Biochemist: The target is a Bacillales protein containing a Phage-Barnase-EndoU-ColicinE5/D-RelE like nuclease 4 domain, and the binder is an 84-residue minibinder.

Target sequence, possibly a single domain: MLYSATIGAGQRKELIRMRALASHRCIEIKHEINRTEKRIIETSFDMILYEDAISVKNDRFHLNNVFDISYRKNGDKEAIGFLYLHTDSGVRTFYIREEPRSFVDTYMKVKSERRDNSDR

Starting binder: DILSLFAKLFGSRKKAEEFLEEIRKLKNAQERIKYAREFMKKYGPVNEEAFRNIFREAKKLNSKDRRIAKEGHNAVLVVLMEMQ

Predicted starting complex, target first:
Amino acid sequence: MLYSATIGAGQRKELIRMRALASHRCIEIKHEINRTEKRIIETSFDMILYEDAISVKNDRFHLNNVFDISYRKNGDKEAIGFLYLHTDSGVRTFYIREEPRSFVDTYMKVKSERRDNSDR
Amino acid sequence: DILSLFAKLFGSRKKAEEFLEEIRKLKNAQERIKYAREFMKKYGPVNEEAFRNIFREAKKLNSKDRRIAKEGHNAVLVVLMEMQ
Repeated sequence: MLYSATIGAGQRKELIRMRALASHRCIEIKHEINRTEKRIIETSFDMILYEDAISVKNDRFHLNNVFDISYRKNGDKEAIGFLYLHTDSGVRTFYIREEPRSFVDTYMKVKSERRDNSDR
Repeated sequence: DILSLFAKLFGSRKKAEEFLEEIRKLKNAQERIKYAREFMKKYGPVNEEAFRNIFREAKKLNSKDRRIAKEGHNAVLVVLMEMQ
């Protein structure tokens, strides 16, 4: 099949908006209680950065509503760290085991590009 | 006004001026949290009632002051969570 060699700039921009730009593993601690025992269960999920939003679990935060991201993580891989989304409605906290440097750096690039476009 | 809100939080208009001046200068939440941590270590605990009200009262501010108030509030909030 001969495929059109030309994809318009608007279509390419839309495809970029639909793909994950970065991700970072978060954890959740659950206490499971039944009649005979109490257990601590750790599960994980990914925080995913798109061009226009951050998706995490069942939540989606439009980037216009996320002022910044900060975190607290030491070098101890066994210690649970914290990732903070600074949003219009307050701070959303997520638990992490690894420093989210790559995710945060990518977020800063995306936000910088959005500010530049907004100023136009 | 934004100074009144933070004066209630820290117990002093002078402390509020010092805090807000620095929050305005800092570039991101990571740096604001670092500053707030040292600020609260130096000057002690914040007024809890004032803290609970600040985000709501910030809605009454102009857009620039509202943003600064939210950034300052969020920095203090993170420090309080670290103390637990």

Where do they meet?

Structural biologist: Mainly on the target's strands, around Phe67 to Arg72 and Tyr84 to Val91, including the loop from Asp88 to Gly90. Binder helices 3 and 5 lie against the strands, while helix 4 sets Phe55 on that loop. All structures and binding outcomes here are predictions, with no measured affinities behind them.

Biochemist: We compare each variant with the reference, the best design so far. What does L77Q do?

Structural biologist: Predicted binding is greatly improved, and this becomes the reference. Leu77, in helix 5, rests against the target's Val91. Glutamine keeps that contact and adds a hydrogen bond to the Val91 backbone, which leucine's side chain cannot make. That bond probably contributes, though binder Lys70 also gains a salt bridge to target Asp88, and binder Asn74 now meets Gly90.

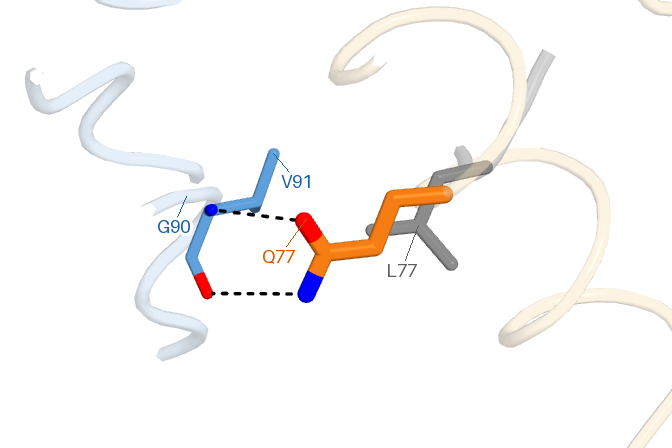
L77Q beside target Gly90 and Val91, with the old side chain gray, the new one orange and target residues blue. The close-ups each come from a single predicted structure, whose polar contacts are dashed; the discussion ignores those that don't recur across predictions.

Biochemist: What about N28Y, in the loop before helix 3?

Structural biologist: Predicted binding is essentially unchanged, so Asn28 stays. Asparagine only grazes the target's Asp68, and tyrosine does the same. The larger aromatic side chain finds no new partner.

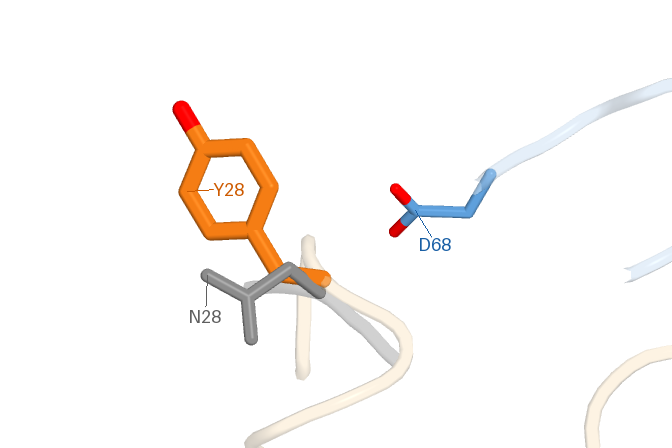
N28Y shown with target Asp68.

Biochemist: And V78I, in helix 5?

Structural biologist: It ranks lower. Valine sits against the target's Tyr84 and Val91, as does isoleucine. Nearby, binder Asn74 trades its contact with target Gly90 for a hydrogen bond to His86. The extra carbon may crowd a snug site and nudge the helix, so greater hydrophobic bulk need not mean a better fit.

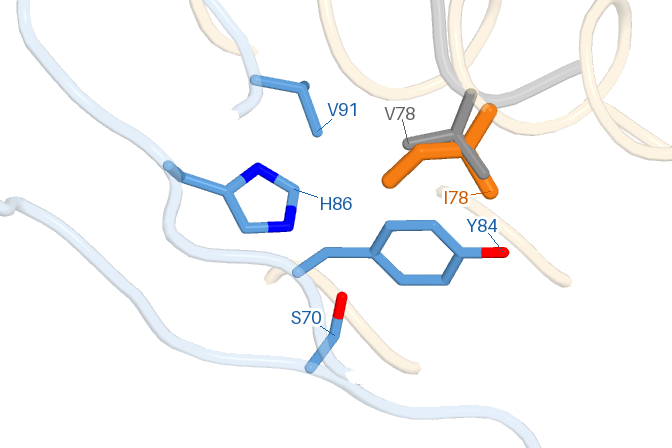
V78I among target Ser70, Tyr84, His86 and Val91.

Biochemist: How does V78W compare with the reference?

Structural biologist: Predicted binding is sharply reduced, and Val78 is kept. The variant cannot be placed reliably on the target, so its contacts are unknown. Plausibly, the indole ring is too large for the space valine occupies beside target Tyr84 and Val91.

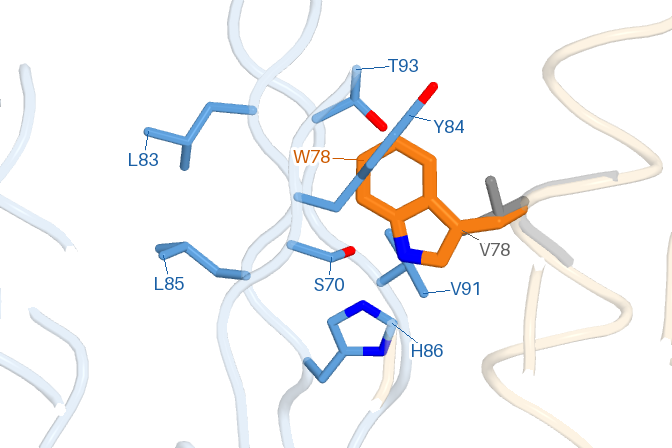
V78W laid onto the earlier design's pose, near target Tyr84, His86 and Val91.

Biochemist: What happens with E71L, on the same helix?

Structural biologist: This variant ranks lower and is set aside. Glu71 lies against the target's Phe67, whereas leucine makes no lasting target contact. Binder Ile33 gains contact with target His86, evidently without compensating. Losing touch with Phe67 altogether may be the cost, even though leucine often suits an aromatic neighbor.

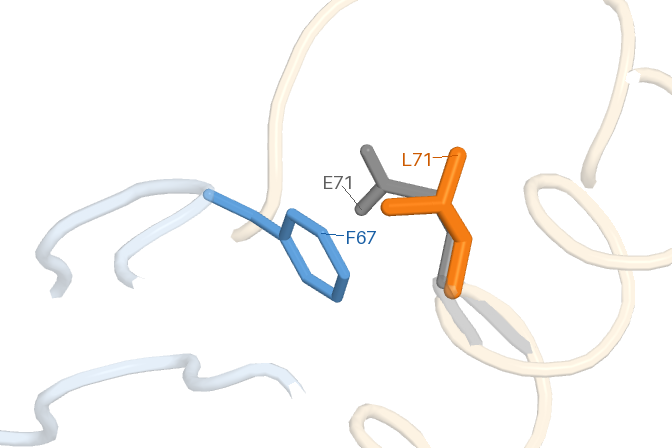
E71L shown with target Phe67.

Biochemist: And R67Q, a turn earlier?

Structural biologist: It ranks higher, and the reference now carries L77Q and R67Q. Arg67 sits close to the target's Arg115, bringing positive charges together. Neutral glutamine removes that pairing and only brushes target Phe67 and Asp88, while binder Lys70 settles against Asp88. Relief of repulsion is a likely explanation, since glutamine itself adds so little contact.

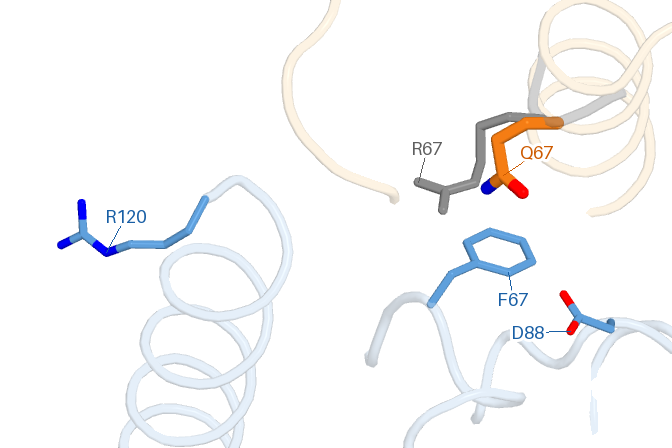
R67Q with target Phe67, Asp88 and Arg120.

Biochemist: What does A29N do, in helix 3?

Structural biologist: Predicted binding is greatly reduced, so alanine stays. Ala29 nestles against target Asp68 and His86, with a hydrogen bond from its backbone to Asp68. Asparagine touches the same residues, but a side-chain bond replaces the backbone one. In helix 5, Lys70 loses its packing against target Asp88, and Glu71 against Phe67. The larger residue may be disturbing how the binder seats.

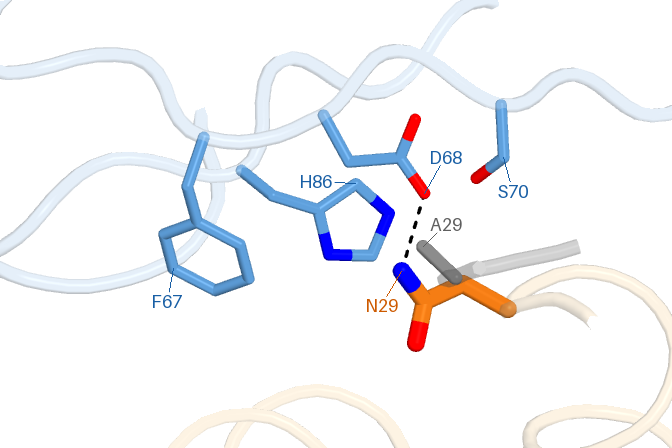
A29N among target Phe67, Asp68, Ser70 and His86.

Biochemist: Back in the loop, how does N28R fare?

Structural biologist: Predicted binding is improved, and N28R joins the reference. Where asparagine hardly reaches target Asp68, arginine lies against it, forms a salt bridge and also contacts Met108 on a target helix. Since tyrosine makes no difference here, the benefit seems to come from positive charge and flexible reach more than from size.

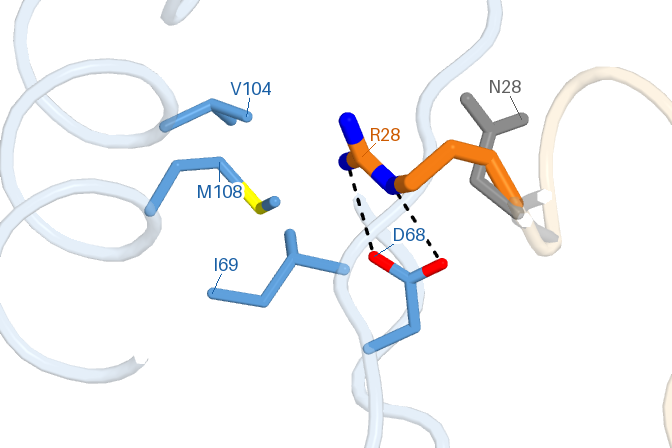
N28R with target Asp68, Ile69, Val104 and Met108.

Biochemist: What about N74H, in helix 5?

Structural biologist: It ranks about level, and Asn74 remains. Asparagine hydrogen-bonds to the backbone of target Thr87 and touches Gly90 and Val91. Histidine keeps all that, adds packing against Phe67, His86 and Thr87, and bonds to His86. However, binder Gln77 loses its bond to Val91, and binder Phe55 and Lys70 lose packing against Gly90 and Asp88, respectively. The gains and losses may cancel.

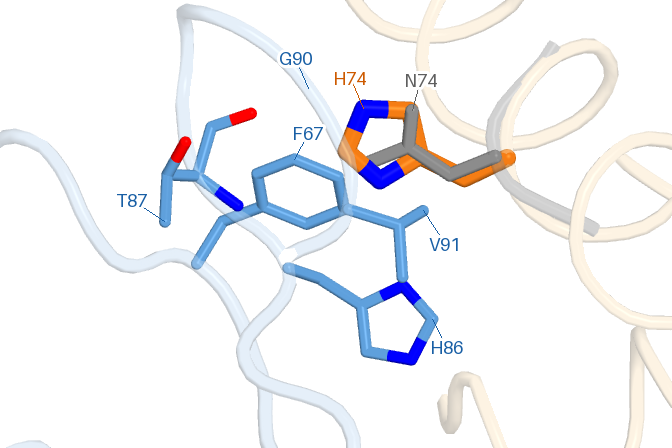
N74H among target Phe67, His86, Thr87, Gly90 and Val91.

Biochemist: And E71M?

Structural biologist: There is no appreciable change in predicted binding, so the reference stands. Glutamate's contact with target Phe67 fades to a light touch with methionine. Close packing there appears dispensable, as does the negative charge.

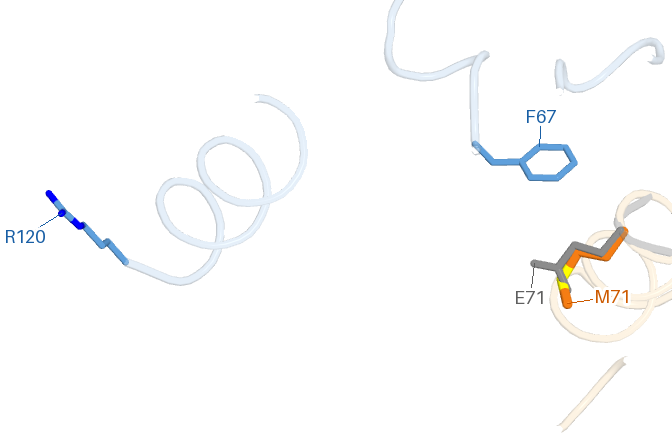
E71M with target Phe67 and Arg120.

Biochemist: What if the charge is reversed, with E71R?

Structural biologist: Predicted binding is again unchanged, and Glu71 stays. Arginine only skims target Phe67, and binder Ile33 gains contact with target His86. Of the residues tried here, only leucine loses Phe67 entirely and only leucine ranks lower. That is suggestive, although its comparison is with an earlier reference.

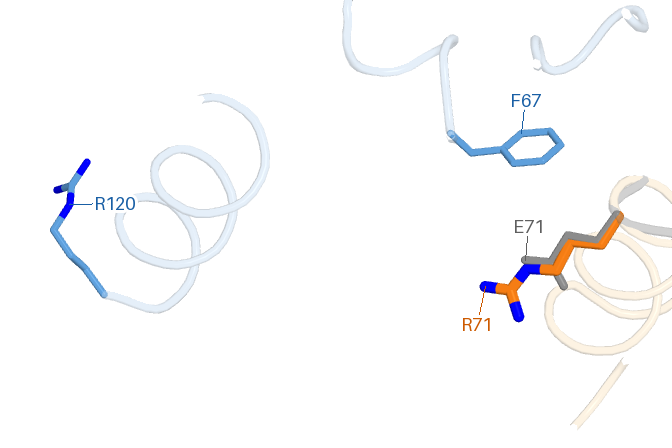
E71R with target Phe67 and Arg120.

Biochemist: How does I33F do, in helix 3?

Structural biologist: It ranks lower and is not kept. Isoleucine lightly touches target Ser70 and His86, while phenylalanine grazes Arg72 instead. Binder Arg28 gains a hydrogen bond to the backbone of target Ile69, and binder Glu82 gains one to Tyr84. These contacts do not explain the decline.

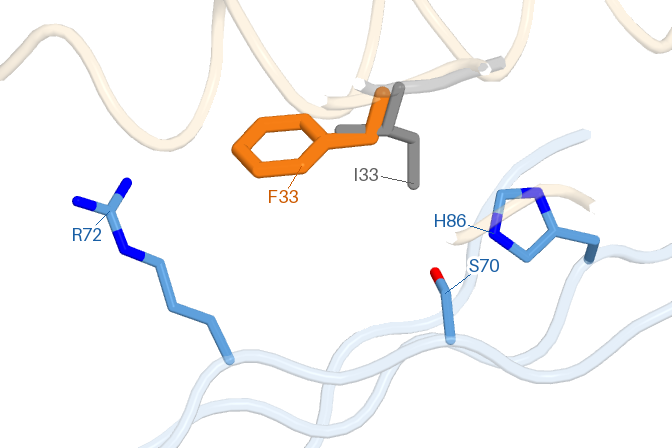
I33F near target Ser70, Arg72 and His86.

Biochemist: And the loop mutation K27Y?

Structural biologist: That ranks far lower, so Lys27 is retained. Lysine makes only glancing contact with target Asp68. Tyrosine has no consistent target contact, and the binder shifts its position. Lysine might support the loop's shape or offer favorable charge near Asp68, but its faint contact alone cannot account for so large an effect.

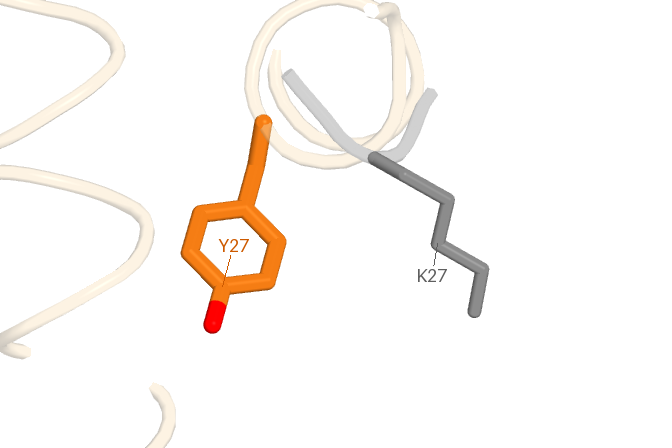
K27Y with the old binder laid onto the new pose and no target residue close enough to draw.

Biochemist: What does A29S give?

Structural biologist: Predicted binding holds steady, and the reference keeps alanine. Serine preserves the backbone hydrogen bond to target Asp68 and the packing against Asp68 and His86. It also adds a side-chain bond to Asp68, with no evident benefit. Set beside asparagine, this suggests that staying small and preserving the backbone bond matter most.

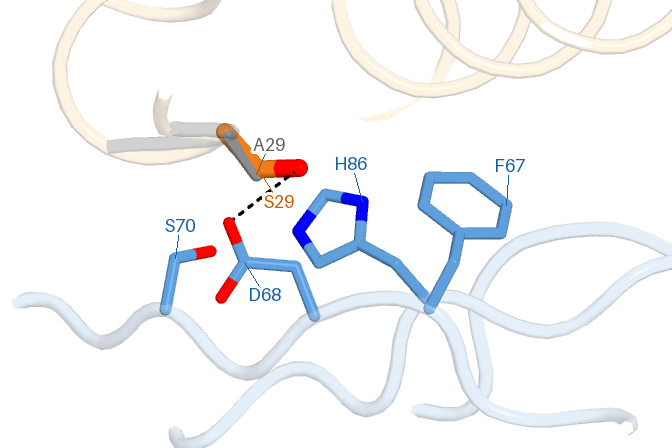
A29S among target Phe67, Asp68, Ser70 and His86.

Biochemist: What about K70Y, in helix 5?

Structural biologist: It ranks alongside the reference and is not carried forward. Lysine lies against target Phe67 and Asp88 and forms a salt bridge with the latter. Tyrosine keeps the packing without the bridge, while binder Ile33 gains contact with target His86. Either the bridge contributes little or the altered packing makes up for it.

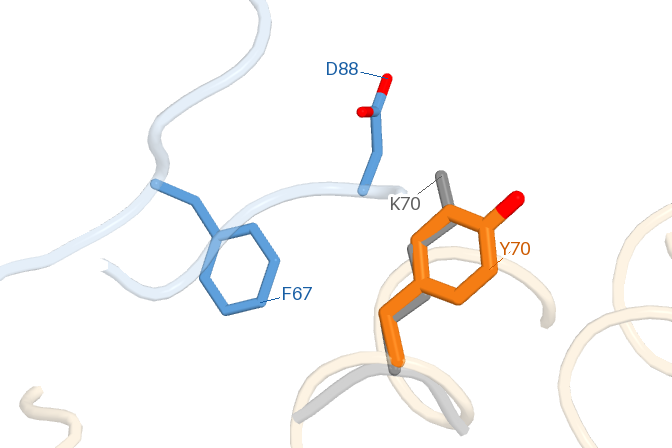
K70Y beside target Phe67 and Asp88.

Biochemist: And K70R?

Structural biologist: Predicted binding is unchanged, so Lys70 stays. Arginine reproduces both the packing against target Phe67 and Asp88 and the salt bridge. Either long, positive side chain appears to serve.

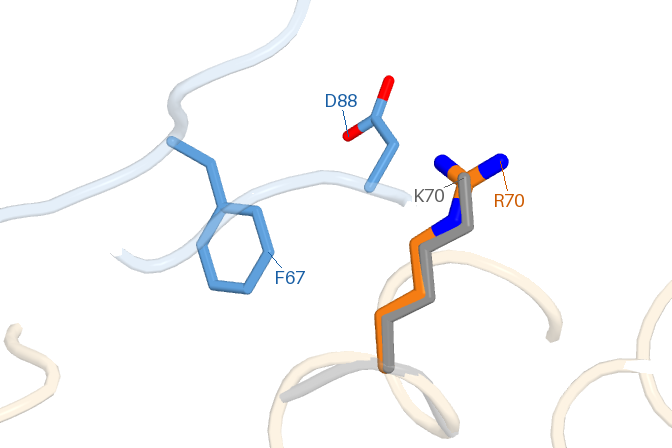
K70R beside target Phe67 and Asp88.

Biochemist: Which design ranks highest overall?

Structural biologist: The one carrying N28R, R67Q and L77Q. Its predicted binding is greatly improved over the start, and its interface is modelled with confidence.

Its sequence is: DILSLFAKLFGSRKKAEEFLEEIRKLKRAQERIKYAREFMKKYGPVNEEAFRNIFREAKKLNSKDRQIAKEGHNAVQVVLMEMQ

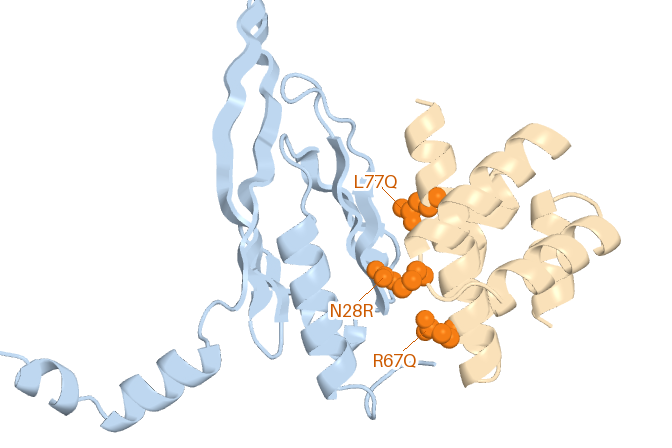
The whole final complex, with the target pale blue, the binder pale orange and the side chains changed by N28R, R67Q and L77Q as orange spheres.

Biochemist: So what does this target want from a binder?

Structural biologist: The predictions favor polar groups that reach its backbone. Binder Gln77 bonds to Val91, Asn74 to Thr87 and Gln30 to Tyr71. They also favor attention to local charge, with a long, positive residue at binder position 28 for target Asp68, and neutral glutamine at 67, where arginine sits near target Arg115.

Close-fitting positions favor modest size: alanine or serine at binder position 29, and valine at 78. Binder Phe55 covers the target's loop, Met81 lies on Tyr84 and Val91, and Glu82 pairs with Arg72, though no variant tests these or Gln30. Binder positions 70, 71 and 74 accept some alternatives without gain.

The predictions argue against extra bulk at 78, asparagine at 29, leucine at 71, phenylalanine at 33 and tyrosine in place of Lys27. They favor adding a hydrogen bond or salt bridge where the surrounding contacts can stay intact.